Mutating a minibinder against holo-[acyl-carrier-protein] synthase

The target is holo-[acyl-carrier-protein] synthase from Oscillospiraceae.

Target sequence: MIQLGFDAAQVSRLEKSMRNPRFCERVFSAQENALIAAKLRPAETAAAHFAAKEALGKALRCGIFGFDLRQAAVLRRPDGSPCFAFSGELAGRMEQLGLTAEVSLSHEGGYAFACVLLQPGR

Starting binder sequence: GESREERRARLDEALAQAREGVAAKPEEWAAADDAERDELVQDILFVLGAKGLIQSRDDIREVARMARQEQLTPGDLEIAASLERQLQ

A model of the two together, with the target as the first chain:
């Protein structure tokens, strides 16, 4: 069965939240924080990653409070495309469900958007 | 513009989702110590803040009561102060 999730995050709100370093520590993995800090527009990237975690929660039907957000790290493949790197209890859940996740990110007009597709693994 | 009523409805929906997450793990939550409950409250506040849903200390108290805390912790108050500065 294929499952979809979609969400948006306002970049300006993420920029304000990021002024508190504990927000970044609790929402993003260490790898994500390094990636975000290296971007020309860190708040835009952070908003996209936050939207991706929201979208994942929708696709899993557990919501954003249903998992440790740092365990759903949004990273980049060598070709630059976004991907999830799951860890901890969430990685076990994905394996137990037999699911893989694809993610697409976009931004426009002060918002970042994410779409997550869950599908059976091989 | 979002009206005060529309923001309240979005907050209520988000709190309901947080309660569902807690209810899905009733024994874990019932066994949680004070530090684990503080961490949950802070994580919920960070997410709600990023969604623009925390506008006052009363909102923060509502989250803390959902986690069955009797009063705000120093960590909750620091988050509150940070969010209040962002609103100015």

All structures and binding effects here are model predictions, and experiments might show otherwise.

Q: Is the design with binder mutations F46Y and G75M predicted to improve on the starting sequence?

A: No, it is a step backward. In helix 3, F46 lies against target N20, R22, F23 and R26, whereas Y46 keeps only R22 and F23. Position 75, in helix 5, makes no lasting contact either way. The added hydroxyl may fit poorly, but the two mutations cannot be judged separately. The starting sequence remains the parent, the best design so far.

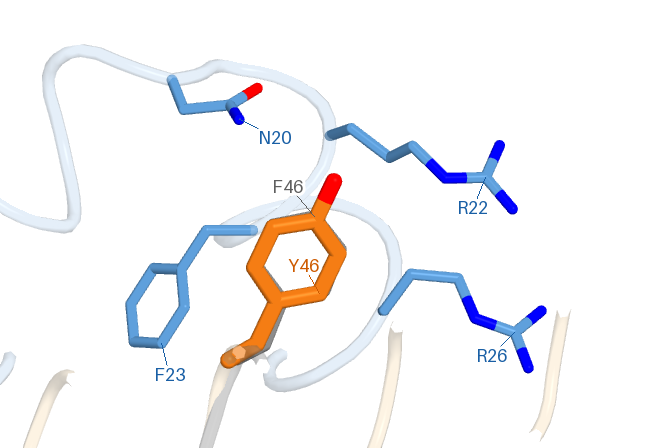
F46Y beside target N20, R22, F23 and R26, with the old side chain gray, the new one orange and target residues blue. The close-ups each come from a single predicted structure, whose polar contacts are dashed; the description keeps to bonds found in a majority of the models.

Q: How does E39D affect the modelled bound state?

A: It is essentially unaltered. E39, in helix 3, rests against target R26 and forms a salt bridge with it. The shorter D39 keeps the contact without the bridge, which suggests the bridge is worth little here. The parent stays.

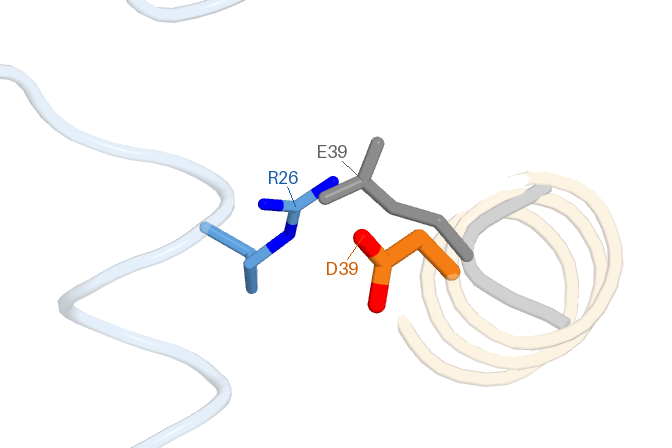
E39D beside target R26.

Q: What binding outcome is expected from R4E with K25R?

A: Improved binding is predicted. Position 4, in helix 1, stays clear of the target. In a loop, K25 has no regular partner, but R25 hydrogen-bonds to the backbone of target F65, and binder K51 gains a backbone hydrogen bond with target R13. Arginine's longer reach may help, though neither mutation is tested alone. Both are carried forward.

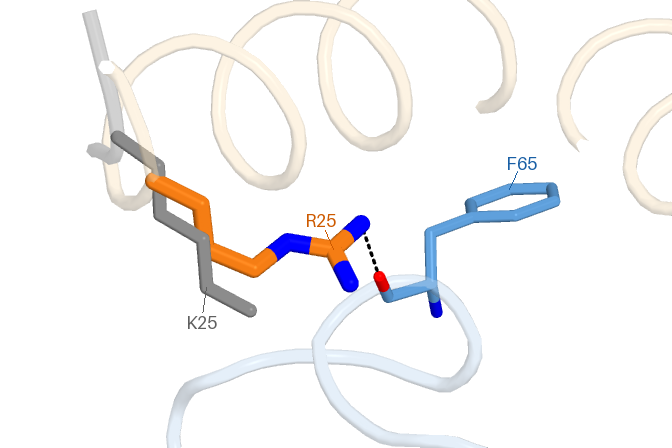
K25R beside target F65.

Q: Is G21D predicted to improve on this new parent?

A: No, it does worse. G21, in helix 1, only grazes target F65, and D21 grazes both F65 and G66. A carboxylate beside this aromatic ring probably gives up some water without finding a charged partner.

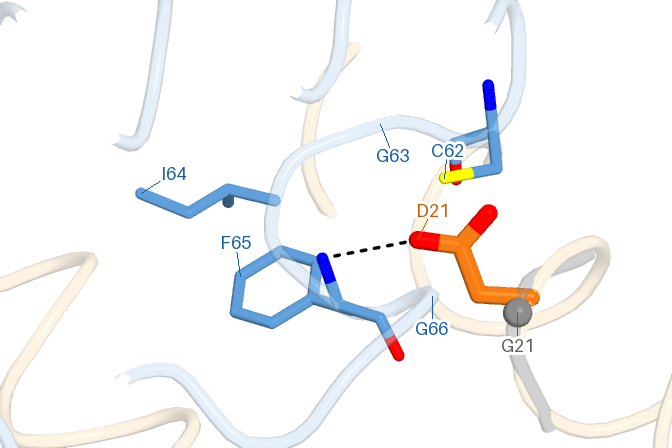
G21D beside target C62, G63, I64, F65 and G66.

Q: What does A50W do to the computed bound state?

A: It destabilises it severely. A50, in helix 3, nestles against target F23 and F50. With tryptophan there, the binder can no longer be placed reliably on the target. The likely reason is that a space suited to a methyl group cannot take an indole ring.

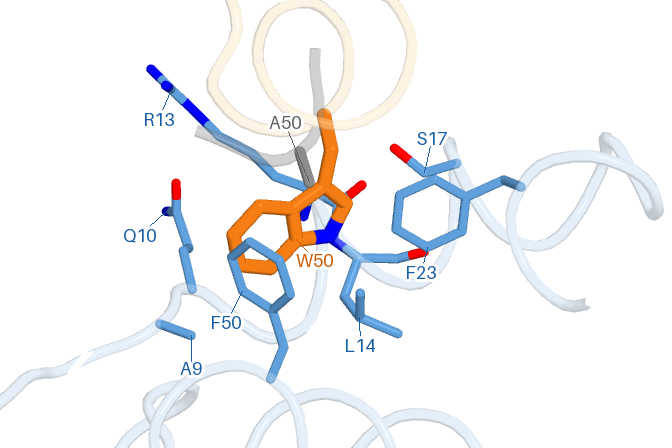
A50W amid target A9, Q10, R13, L14, S17, F23 and F50.

Q: How does Q55R fare in predicted binding?

A: Binding improves. Neither glutamine nor arginine at this loop position holds a contact with the target. Elsewhere, binder G75 gains a backbone hydrogen bond with target R22, but the contacts offer no direct explanation for the gain. R55 joins the parent.

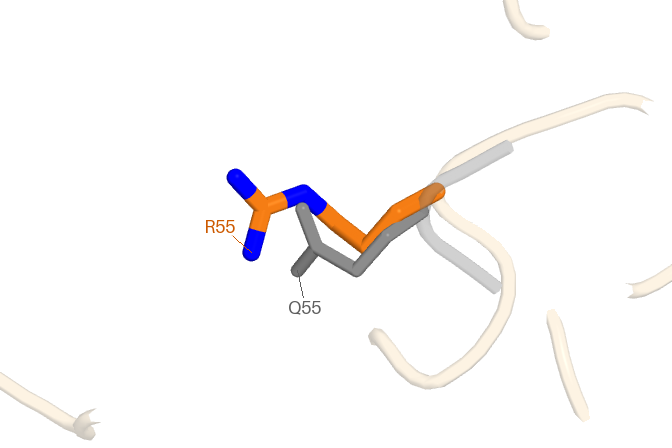
Q55R, with no target residue close enough to draw.

Q: With R55 in place, is E39D predicted to be an improvement?

A: No, this time it is a step backward. E39 has a salt bridge to target R26, while D39 leans on R26 and bridges to both it and R22. However, binder E78 loses its hydrogen bond to target N20 and its bridge to R22, and the G75 bond goes too. D39 may be drawing R22 away from helix 5, so a new salt bridge need not be a net gain.

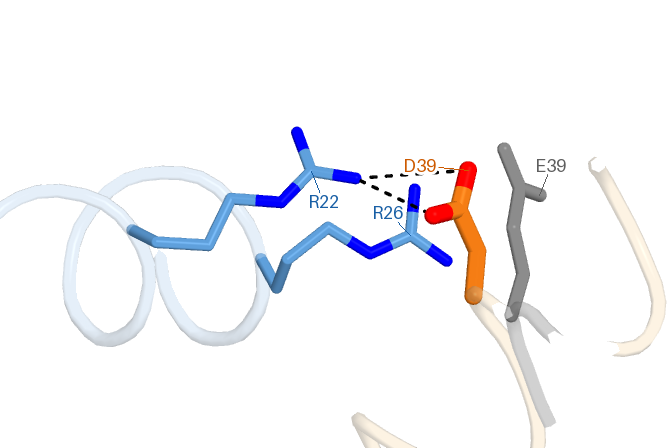
E39D beside target R22 and R26.

Q: How do A50Q and K51Y together affect the modelled bound state?

A: They strongly destabilise it. In the parent's helix 3, A50 sits against target F23 and F50, while K51 lies along F50 and forms a salt bridge with target E54. The mutant has no trustworthy bound arrangement. Crowding at 50 and the loss of charge at 51 are both plausible causes.

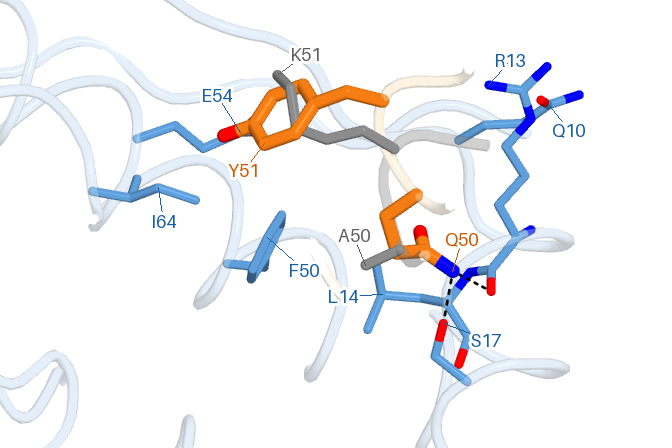
A50Q and K51Y amid target Q10, R13, L14, S17, F50, E54 and I64.

Q: What binding outcome is expected from E78D?

A: Impaired binding is predicted. In helix 5, both E78 and D78 hydrogen-bond to target N20 and form a salt bridge with R22. Binder F46 gains contact with N20, and G75 loses its bond to R22. The shorter acid may strain to reach the same partners, though the contacts leave the cause unclear.

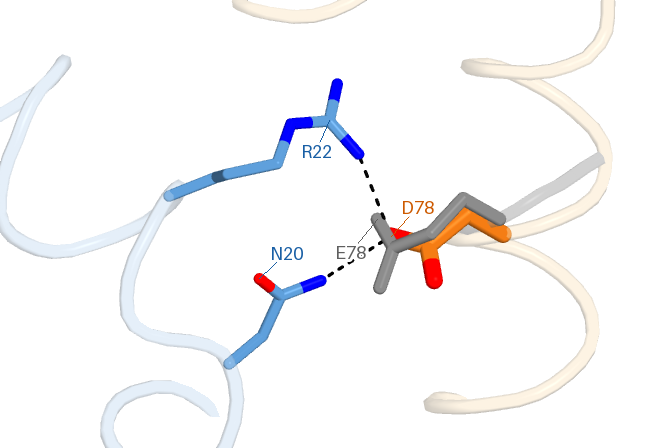
E78D beside target N20 and R22.

Q: Is V47L predicted to improve on the parent?

A: No, it is a large step backward. V47, in helix 3, fits among target F50, I64 and F65, and with leucine no dependable complex emerges. Both side chains are hydrophobic, so leucine's extra length and different branching are the probable trouble.

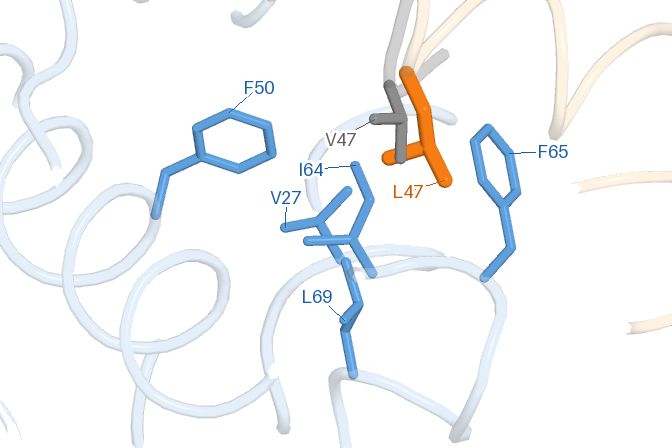
V47L amid target V27, F50, I64, F65 and L69.

Q: What is the impact of Q86N on the computed bound state?

A: It is about the same. In helix 5, both amides touch target K16 and hydrogen-bond to its backbone. N86 adds a hydrogen bond to target R19, while binder G75 loses its bond to R22. These changes may cancel, or each may matter little. The parent keeps Q86.

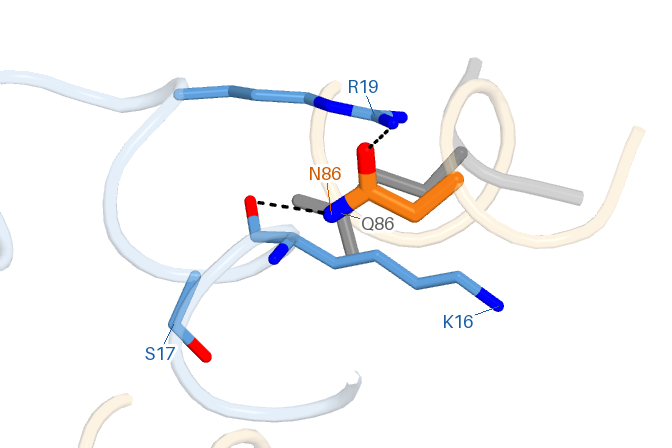
Q86N beside target K16, S17 and R19.

Q: How does Q17L fare in predicted binding?

A: Binding improves. Q17, in helix 1, only brushes target F65, whereas L17 settles against it, and a nonpolar side chain probably covers the ring better than an amide does. The surroundings shift too. Binder A24 takes over from A18 against F65, and E39 loses its bridge to target R26. Binder R55 now touches target R13 despite their like charges, while binder R10 moves away from it. L17 is carried forward.

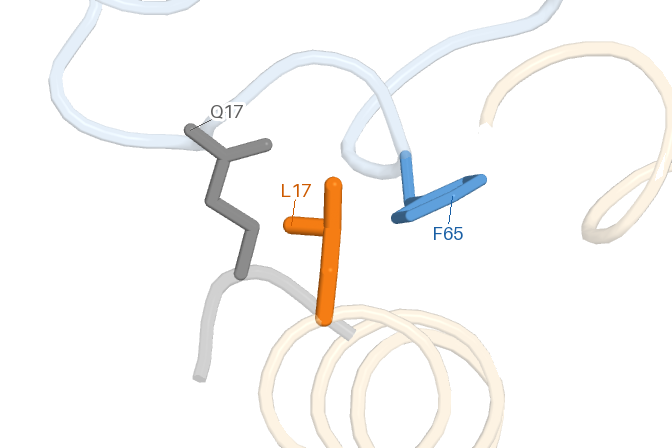
Q17L beside target F65, with the old binder laid onto the new pose.

Q: Is A18L with Q42D predicted to improve on the new parent?

A: No, it is far worse. Position 18, in helix 1, has no lasting target contact before or after. In helix 3, Q42 has none either, but D42 forms a salt bridge with target R22, as does binder D43. Meanwhile binder F46 trades target R26 for N20, and R55 no longer rests on target R13. Leucine might disturb the binder's own packing, but this design cannot apportion the loss.

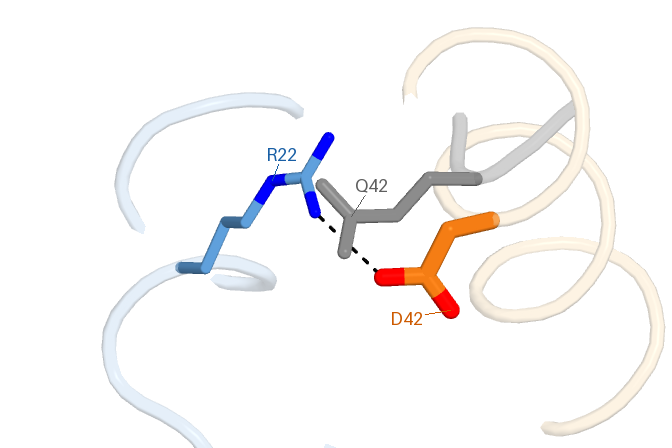
Q42D beside target R22.

Q: How do E39D and Q42D together affect the modelled bound state?

A: They destabilise it. In this parent, neither helix 3 position holds on to the target. D39 stays unengaged, while D42 bridges to target R22. Once more a new salt bridge accompanies a loss, which the contacts do not explain.

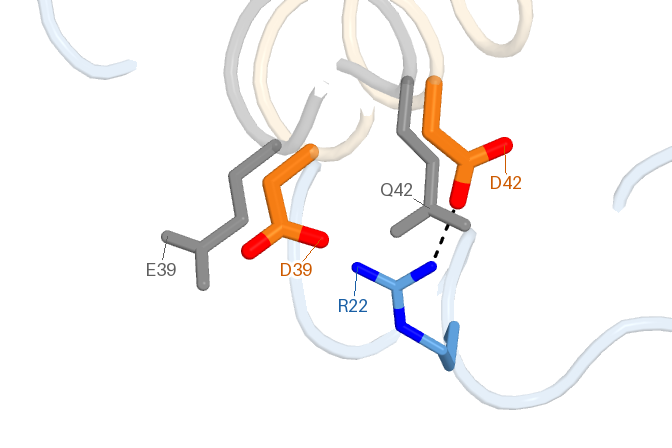
Q42D and E39D, shown with target R22.

Q: What binding outcome is expected from D76E?

A: Impaired binding is predicted. Neither acid at this helix 5 position engages the target, and the charge is unchanged, so the interface offers no explanation.

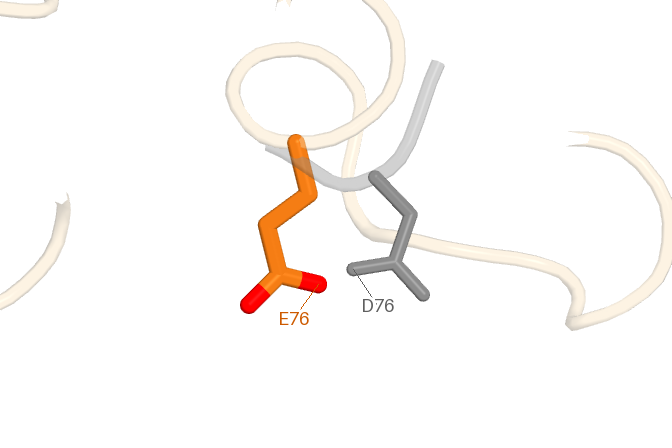
D76E, with no target residue near enough to draw.

Q: Is F46S predicted to be an improvement?

A: No, it is a step backward. F46 lies against target R22, F23 and R26, while serine merely skims S17 and F23. Binder D43 gains a bridge to R22 and V47 gains contact with target F50, but A24 comes off target F65 and R55 off target R13. Serine probably leaves bare a surface that the phenyl ring covers well.

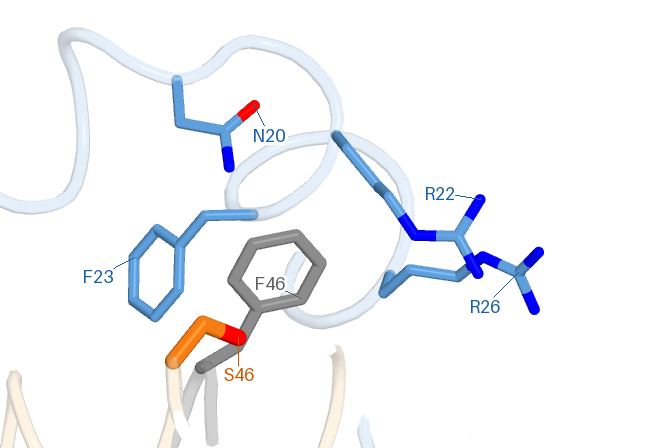
F46S beside target N20, R22, F23 and R26.

Q: What does Q42D alone do to the computed bound state?

A: It destabilises it. Here neither Q42 nor D42 keeps a target contact. Every design with D42 loses ground, with or without a bridge to target R22, perhaps because aspartate suits a helix poorly or crowds negative charge beside binder D43. The loss is smaller than with A18L included, suggesting that leucine adds a cost of its own.

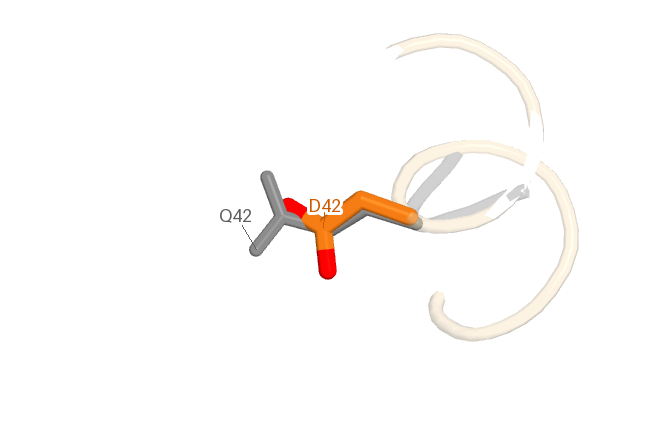
Q42D, with no target residue close enough to draw.

Q: How does G49Q with D76E fare in predicted binding?

A: Binding is impaired. G49, in helix 3, lightly touches target R13 and S17, and Q49 grazes only R13. Position 76 again has no partner. Since D76E is harmful by itself, the loss cannot be pinned on G49Q. The parent stays.

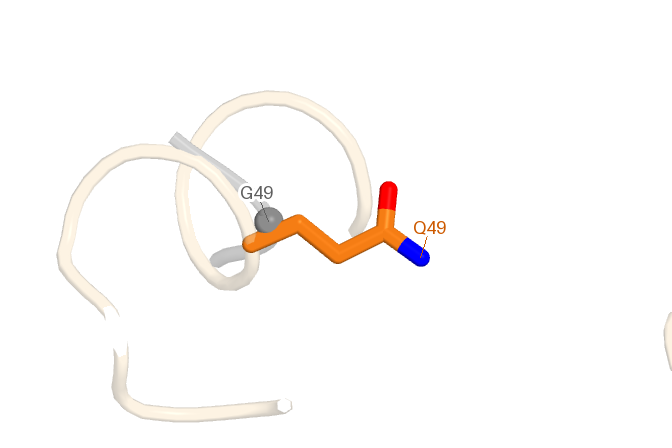
G49Q, with no target residue near enough to draw.

The best design overall carries R4E, K25R, Q55R and Q17L. It is predicted to bind far better than the starting sequence, and its interface is modelled with confidence.

Final binder sequence: GESEEERRARLDEALALAREGVAARPEEWAAADDAERDELVQDILFVLGAKGLIRSRDDIREVARMARQEQLTPGDLEIAASLERQLQ

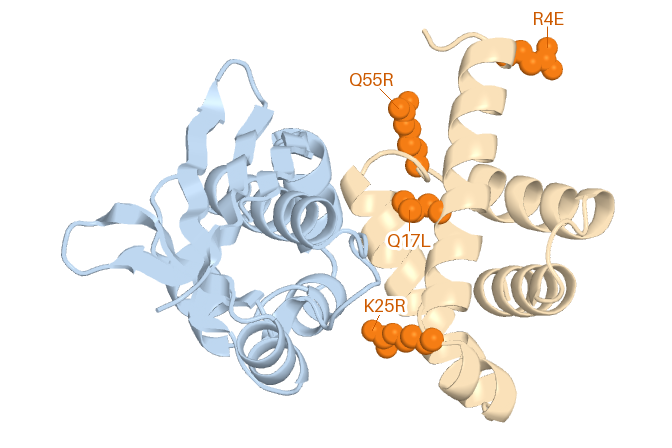
The final complex, with the target pale blue, the binder pale orange and the side chains that differ from the start as orange spheres.

The predictions favor a binder that covers the target's hydrophobic patch of F23, F50, I64 and F65 with closely fitting side chains. Helix 3 carries most of this interface. It needs a phenyl ring at 46 against target R22, F23 and R26, a compact valine at 47 against I64 and F65, and a small alanine at 50 against F23 and F50. Nonpolar L17, A24 and I44 of the binder surround target F65, and leucine is favored over glutamine at 17.

Around this patch, the favored design pairs binder D43 with target R26 and binder K51 with target E54. Arginine is preferred at 55, though the reason is unclear, while R25 and E4 are supported only as a pair.

The predictions argue most strongly against larger side chains at binder positions 47 and 50, and against A18L combined with Q42D. They also disfavor serine at 46, aspartate at 21, 42 or 78, and glutamate at 76. Aspartate at 39 is neutral at best, and no design that adds a salt bridge to target R22 from position 39 or 42 is predicted to bind better.